# Nanobody design against an ascorbate-specific PTS EIIA component

The target is the EIIA component of the ascorbate-specific phosphotransferase system (PTS) from Bacillota. The site is mostly helices and loops, with hydrophobic patches beside polar side chains and exposed backbone.

Target sequence: MLLDRVTLEDIEVNLKAEDWREAIQMSARLLLERGAIKESYIDGMIQSVENNGPYIVIAKHIALAHTRPEFGVIHGGLTFATLADGVAFGSDMFDPVKLIITLAATDSESHLEVLSELAEVLMDEEKVTRLIEANSSQAFYDELTKEG

Starting nanobody: DVQLVESGGGLVQAGGSLRVSCAASGRTSVKPLMGWFRQAPGKEREFVAAILWFNGVAYYADSVKGRFTISRDSAKNTVYLQMNSLKPEDTAVYYCAAQVYLDLASRGNPDEYDYWGQGTQVTVSS

The predicted pose of the binder on its target:
């Protein structure tokens, strides 16, 4: 299961970003630093939001940062970042964004598994609230991986 | 493999309503994004609507906003398109499609969908 493979190295809490572009850049930094994605993947995500609006804001306070893998996915990865002050992405219903999940996937079967597992987490509003409010990567991790 | 089967097409008078359905058959068949496209004779396949499976967030082409509603029933692995206030220009074969690699920016591009149904004819008479 994907969530069994998440570690503290995949989690950052209380990032301070001035705007949505910086929020995407900072949230994807861990994947870039470990070589899972190229800089062009980050650029691609930003360009896509500029061109299409805040389509990646998929639930209240939550963005799923992703784009086409040909923009620069090298291997799969999933990271979680919370934003200290919340960031407006331009979504009337879902702003401000407080949690960014960055997804890089290279094949459709892994992609479906990740999204299925995330869907269960994201539909639990109380859990999402506790994730957003976590004060450390360890607290976020404990909440993410607990059954209940 | 996953198969998508559309149903509910038919002939309807202008101003009328029709609901088409798309059932996923086979084993586990939930896809992150499910969409409806349509193709009139001699025209390109055109985006109509899409739904993000896990939470039901919907997206619409400008030409159908306010008239069409996409929905899903996760228990039945089925997507619906409720079409109200139908016009003759809505006449087309309606196709259900699934995007297994989620890319919401490309939701309107038929080349970015991995599975397709056979289509169901909707004909709106004046």
């Amino acid at each position: 299961m994907l969530l069994d493979r998440v570690t503290l190295e995949d989690i950052e809490v209380n990032l301070k970003a001035e705007d949505w572009r910086e929020a995407i850049q900072m949230s994807a930094r861990l994947l870039l630093e470990r070589g899972a994605i190229k800089e062009s993947y980050i650029d691609g995500m930003i360009q896509s939001v500029e061109n299409n609006g805040p389509y990646i804001v998929i639930a209240k306070h939550i963005a799923l940062a992703h784009t086409r893998p040909e923009f620069g996915v090298i291997h799969g990865g999933l990271t979680f970042a919370t934003l200290a002050d919340g960031v407006a992405f331009g979504s009337d219903m879902f702003d401000p964004v407080k949690l960014i999940i960055t997804l890089a996937a290279t094949d459709s079967e892994s992609h479906l598994e990740v999204l299925s597992e995330l869907a269960e987490v994201l539909m639990d509003e109380e859990k999402v609230t506790r994730l957003i409010e976590a004060n450390s990567s360890q607290a976020f991790y404990d909440e993410l991986t607990k059954e209940g | 493999d996953v198969q998508l089967v559309e149903s509910g097409g038919g002939l309807v008078q202008a101003g009328g309503s029709l609901r088409v359905s798309c059932a996923a058959s086979g084993r586990t068949s939930v896809k992150p994004l499910m969409g409806w496209f349509r193709q009139a004779p001699g025209k390109e396949r055109e985006f109509v609507a899409a739904i993000l499976w896990f939470n039901g967030v919907a997206y619409y082409a400008d030409s159908v906003k306010g008239r069409f509603t996409i929905s899903r029933d996760s228990a039945k692995n089925t997507v619906y398109l409720q079409m109200n206030s139908l016009k003759p220009e809505d006449t087309a074969v309606y196709y259900c499609a699934a995007q297994v690699y989620l890319d919401l920016a490309s939701r309107g591009n038929p080349d970015e969908y991995d599975y397709w149904g056979q289509g169901t004819q909707v004909t709106v008479s004046s």

All structures and effects on binding described here are computed predictions, with no laboratory measurement behind them. Numbering is sequential along each chain, and residues belong to the binder unless labelled as the target's.

Initially, P32 in CDR1 rests on target L112 and L115, while L52, F54 and N55 in CDR2 surround target I58. CDR3 reaches target Y55, H66, R68 and H111. Each design is built from, and compared with, the best so far, called the working design.

## 1. L102F

L102F ranks about level with the starting nanobody. Leucine touches target L115 and makes a backbone hydrogen bond to target H111, whereas phenylalanine lies against target Y55, I58, L64 and H66. The new contacts may simply offset those lost, and leucine stays.

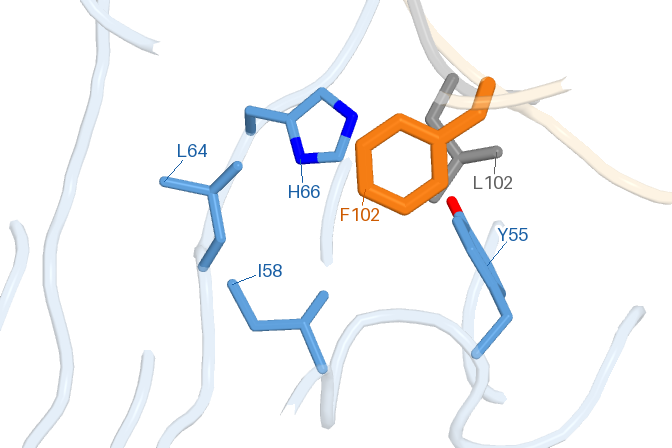
L102F near target Y55, I58, L64 and H66, with the old binder laid onto the new pose (old side chain gray, new orange, target blue). Here and below, any dashes link polar atoms that lie close in one sampled model; the text counts only contacts that most of the models share.

## 2. V100D

V100D outperforms the working design in silico and is kept. Valine's contact with target L112 and backbone hydrogen bond to target H111 give way to aspartate against target S108, while L102 gains target H66. A hydrophobic side chain may be poorly suited beside that polar serine.

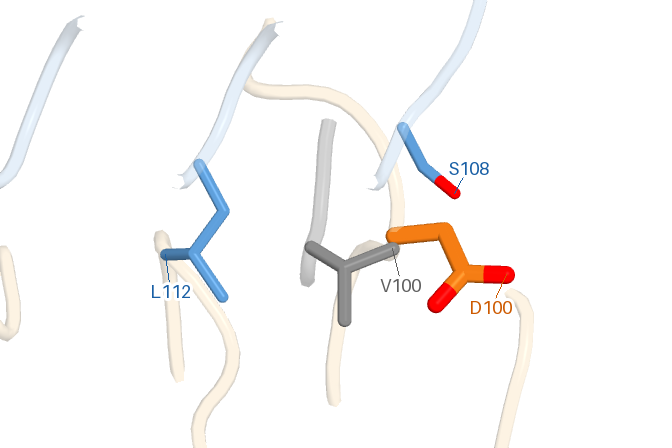
V100D with target S108 and L112.

## 3. F54Y/L104G

F54Y/L104G is predicted to bind worse and is dropped. F54 meets target I58, L115, A119 and L122, but tyrosine retains only target L115. Glycine gives up leucine's contacts with target Y55 and H66, and the binder shifts. Lost hydrophobic packing at either position could be responsible.

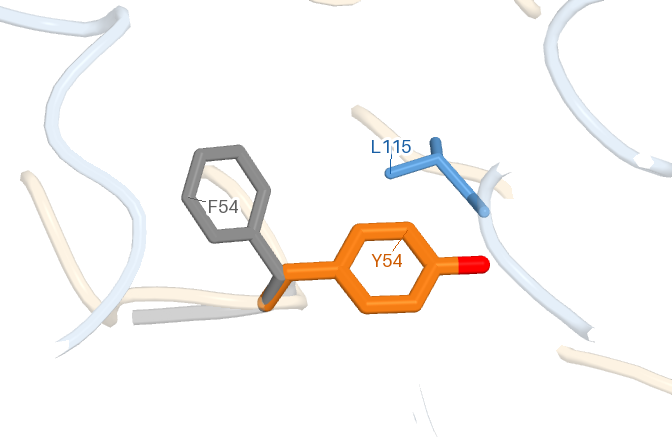
F54Y beside target L115, with the old binder laid onto the new pose.

## 4. Y101W

Y101W brings a predicted loss, so tyrosine stays. Tryptophan still touches target P69 and A105 and extends along target T106, D107 and S108. However, it loses target R68, H111 and the hydrogen bond to the target A105 backbone, suggesting that a larger ring cannot substitute for tyrosine's particular fit.

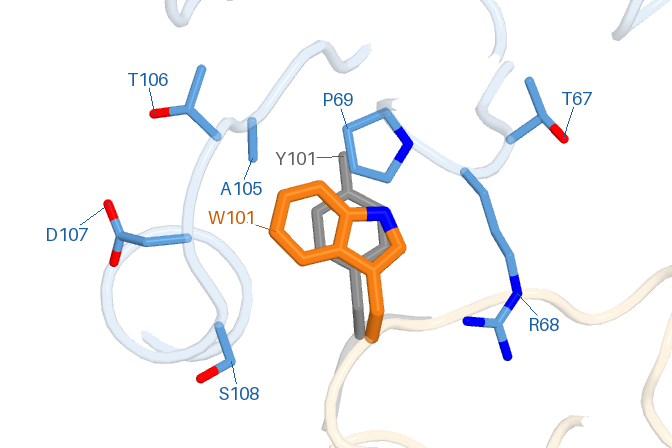
Y101W among target P69, A105, T106, D107 and S108.

## 5. D100G

D100G leaves predicted binding essentially unchanged, and aspartate is retained. Where aspartate sits against target S108, glycine only grazes target S108 and H111. Since the side chain seems dispensable, the earlier gain may owe more to removing valine than to adding a charge.

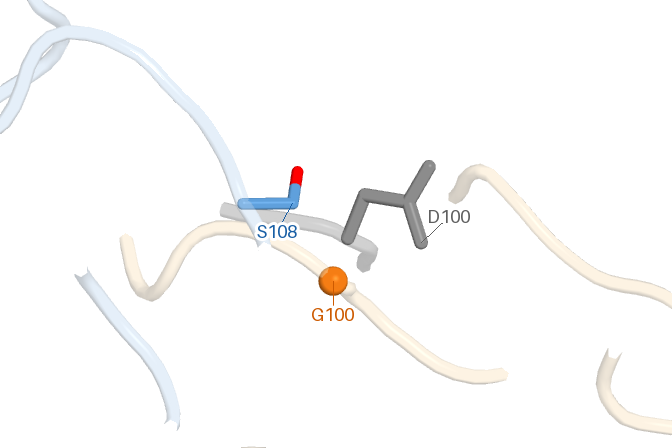
D100G next to target S108.

## 6. Y59S/L104S

Y59S/L104S ranks far lower and is discarded. Beforehand, L104 lies against target Y55 and H66, and Y59 just brushes target Y55 and I58. Serines may be too small and polar for this surface, but the variant cannot be placed reliably, so its contacts are unknown.

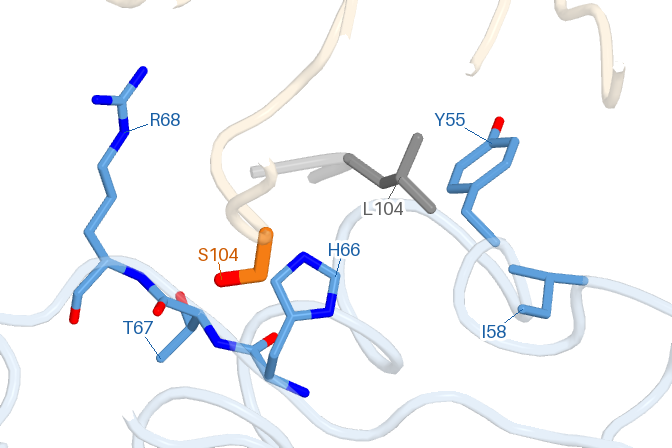
L104S laid onto the earlier design's pose, near target Y55, I58 and H66.

## 7. Y101F/L102R

Y101F/L102R is expected to reduce affinity and is not kept. Lacking the hydroxyl, F101 loses the bond to target A105 and takes over L102's contacts with target H66, H111 and L115. Arginine makes little contact, and D103 loses its salt bridge to target R68. Either replacement could drive this rearrangement.

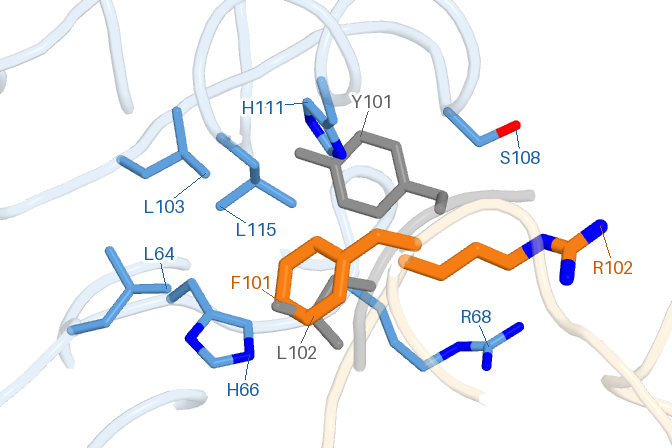
Y101F/L102R with target L64, H66, R68, H111 and L115.

## 8. A105G/E112Y

A105G/E112Y gives a predicted gain, and both replacements carry forward. Alanine only skims target S48 and N52, while glycine forms a backbone hydrogen bond to the latter, perhaps helped by its flexibility. Tyrosine exchanges glutamate's salt bridge with target R68 for packing against that arginine. Their contributions cannot be separated.

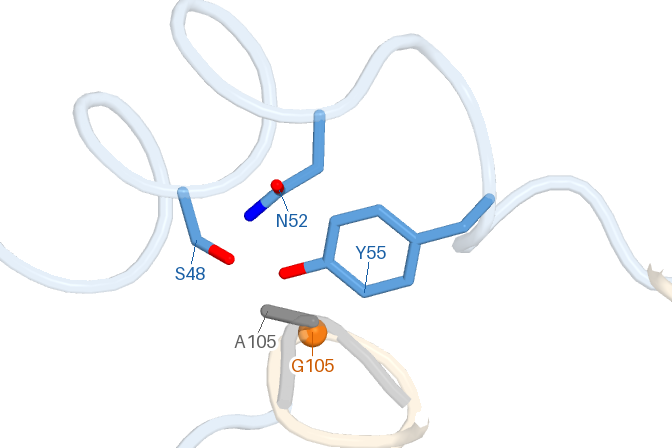
A105G near target S48, N52 and Y55.

## 9. Y101F/Y112K

Y101F/Y112K underperforms in silico, leaving the working design unchanged. Phenylalanine remains near target P69 and A105 but loses the hydrogen bond to the latter. Lysine trades packing against target R68 for a backbone hydrogen bond to it and a salt bridge with target E70. These polar additions apparently fail to cover the losses.

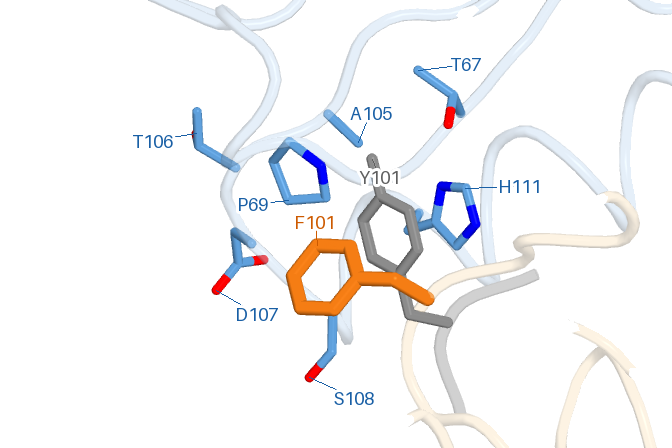
Y101F with target P69, A105, D107 and H111.

## 10. D100E/Y112V

D100E/Y112V ranks lower and is set aside. Glutamate adds a hydrogen bond to target S108, but the short valine hardly reaches target R68. Losing tyrosine's broad contact there is a plausible cause, though neither replacement is tested alone.

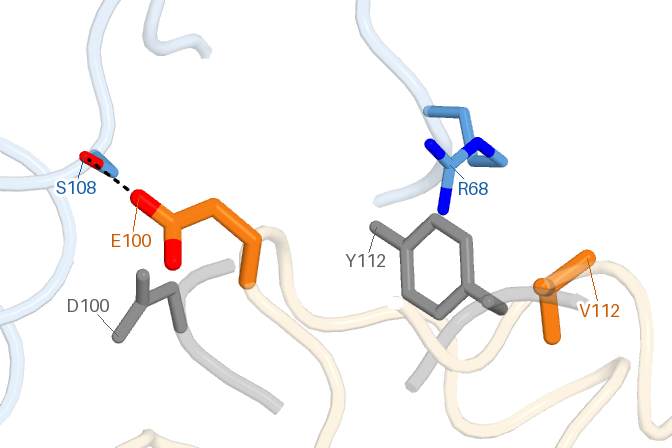
D100E/Y112V beside target R68 and S108.

## 11. R107F

R107F is expected to enhance affinity and joins the working design. Arginine has only glancing contact with target N52 and Y55, whereas phenylalanine settles against that tyrosine. With no other contacts changing, aromatic packing is the likely benefit.

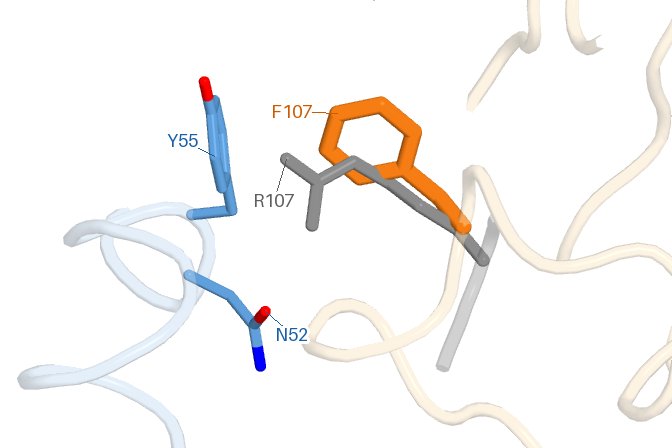
R107F with target N52 and Y55.

## 12. F54M/L104I

F54M/L104I is predicted to bind better, and both replacements are adopted. Methionine keeps target I58 and A119 while exchanging target L122 for L118. Isoleucine preserves leucine's packing with target Y55 and H66 and its backbone bond to the histidine. A closer hydrophobic fit is possible, but the contacts do not clearly explain the gain.

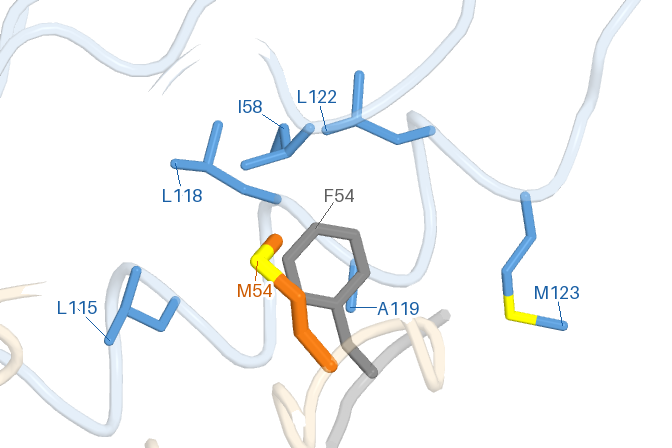
F54M among target I58, L118, A119 and L122.

## 13. D100T/G105D

D100T/G105D produces a large predicted loss and is rejected. Threonine hydrogen-bonds to target S108, and aspartate to target S48 and N52. Yet the binder moves, breaking the contacts of L52 and N55 with target I58 and the bond from Y59 to the target Y55 backbone. One possibility is that a side chain this large at 105 displaces the binder, though threonine may contribute.

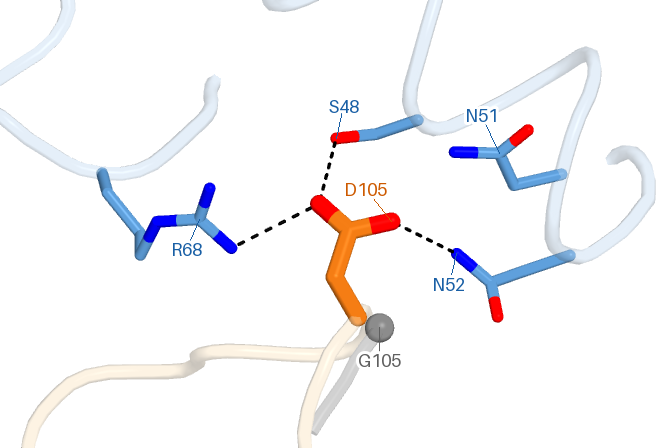
G105D near target S48, N51 and N52, with the old binder laid onto the new pose.

## 14. Y59F/Y101W

Y59F/Y101W underperforms heavily in silico, so both tyrosines remain. The new rings keep their packing partners, but the hydrogen bonds to the backbones of target Y55 and A105 disappear. Y101W alone ranks lower in design 4, and losing a second hydroxyl may compound the cost.

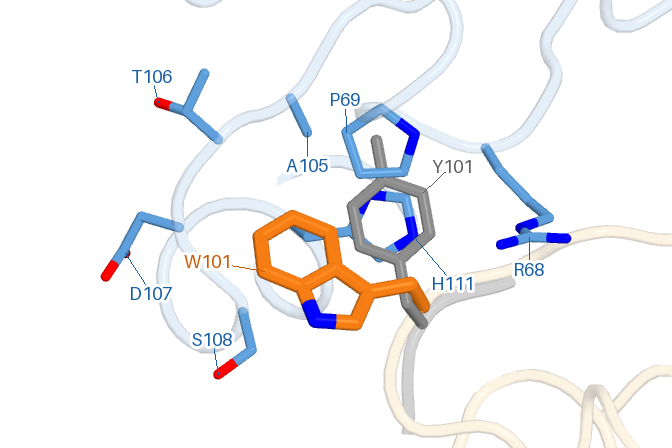
Y101W with target P69, A105, S108 and H111.

## 15. D103S

D103S ranks far lower and is not carried forward. Aspartate lies against target R68 and forms a salt bridge that neutral serine cannot make. No reliable binding arrangement emerges for the variant, suggesting that this charge pair helps anchor CDR3.

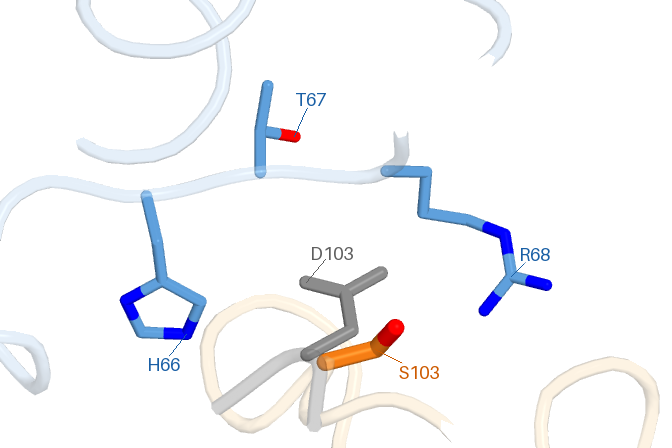
D103S laid onto the earlier design's pose, near target H66, T67 and R68.

## The final design and what the target wants

Design 12 is the overall best. It carries F54M/V100D/L104I/A105G/R107F/E112Y, ranks far higher than the start and has a confidently predicted interface.

Final sequence: DVQLVESGGGLVQAGGSLRVSCAASGRTSVKPLMGWFRQAPGKEREFVAAILWMNGVAYYADSVKGRFTISRDSAKNTVYLQMNSLKPEDTAVYYCAAQDYLDIGSFGNPDYYDYWGQGTQVTVSS

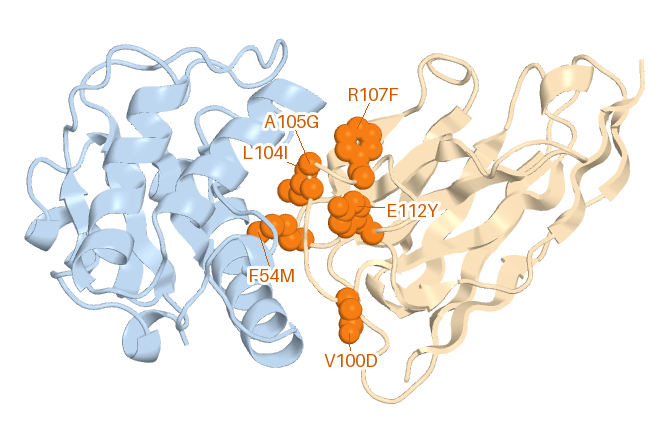
The final complex, with the target pale blue, the binder pale orange and side chains that differ from the start as orange spheres.

The predictions favor hydrophobic packing combined with specific polar anchors. In CDR2, that means L52 and M54 around target I58, and V57 against target F94. In CDR3, it means L102 against target H66 and L115, a bulky aliphatic residue at 104 and an aromatic one at 107 on target Y55, and probably tyrosine at 112 on target R68.

The favored anchors are D103 paired with target R68, plus N55, Y59 and Y101 bonding to the backbones of target I58, Y55 and A105, respectively. Glycine appears to suit 105, and position 100 does better with aspartate or glycine than with valine.

The predictions argue against replacing Y101 or removing the charge at 103. On weaker evidence from paired replacements, they also disfavor shrinking 104, removing the Y59 hydroxyl or placing aspartate at 105. Extra hydrogen bonds bring no assured gain when established contacts are lost in the exchange.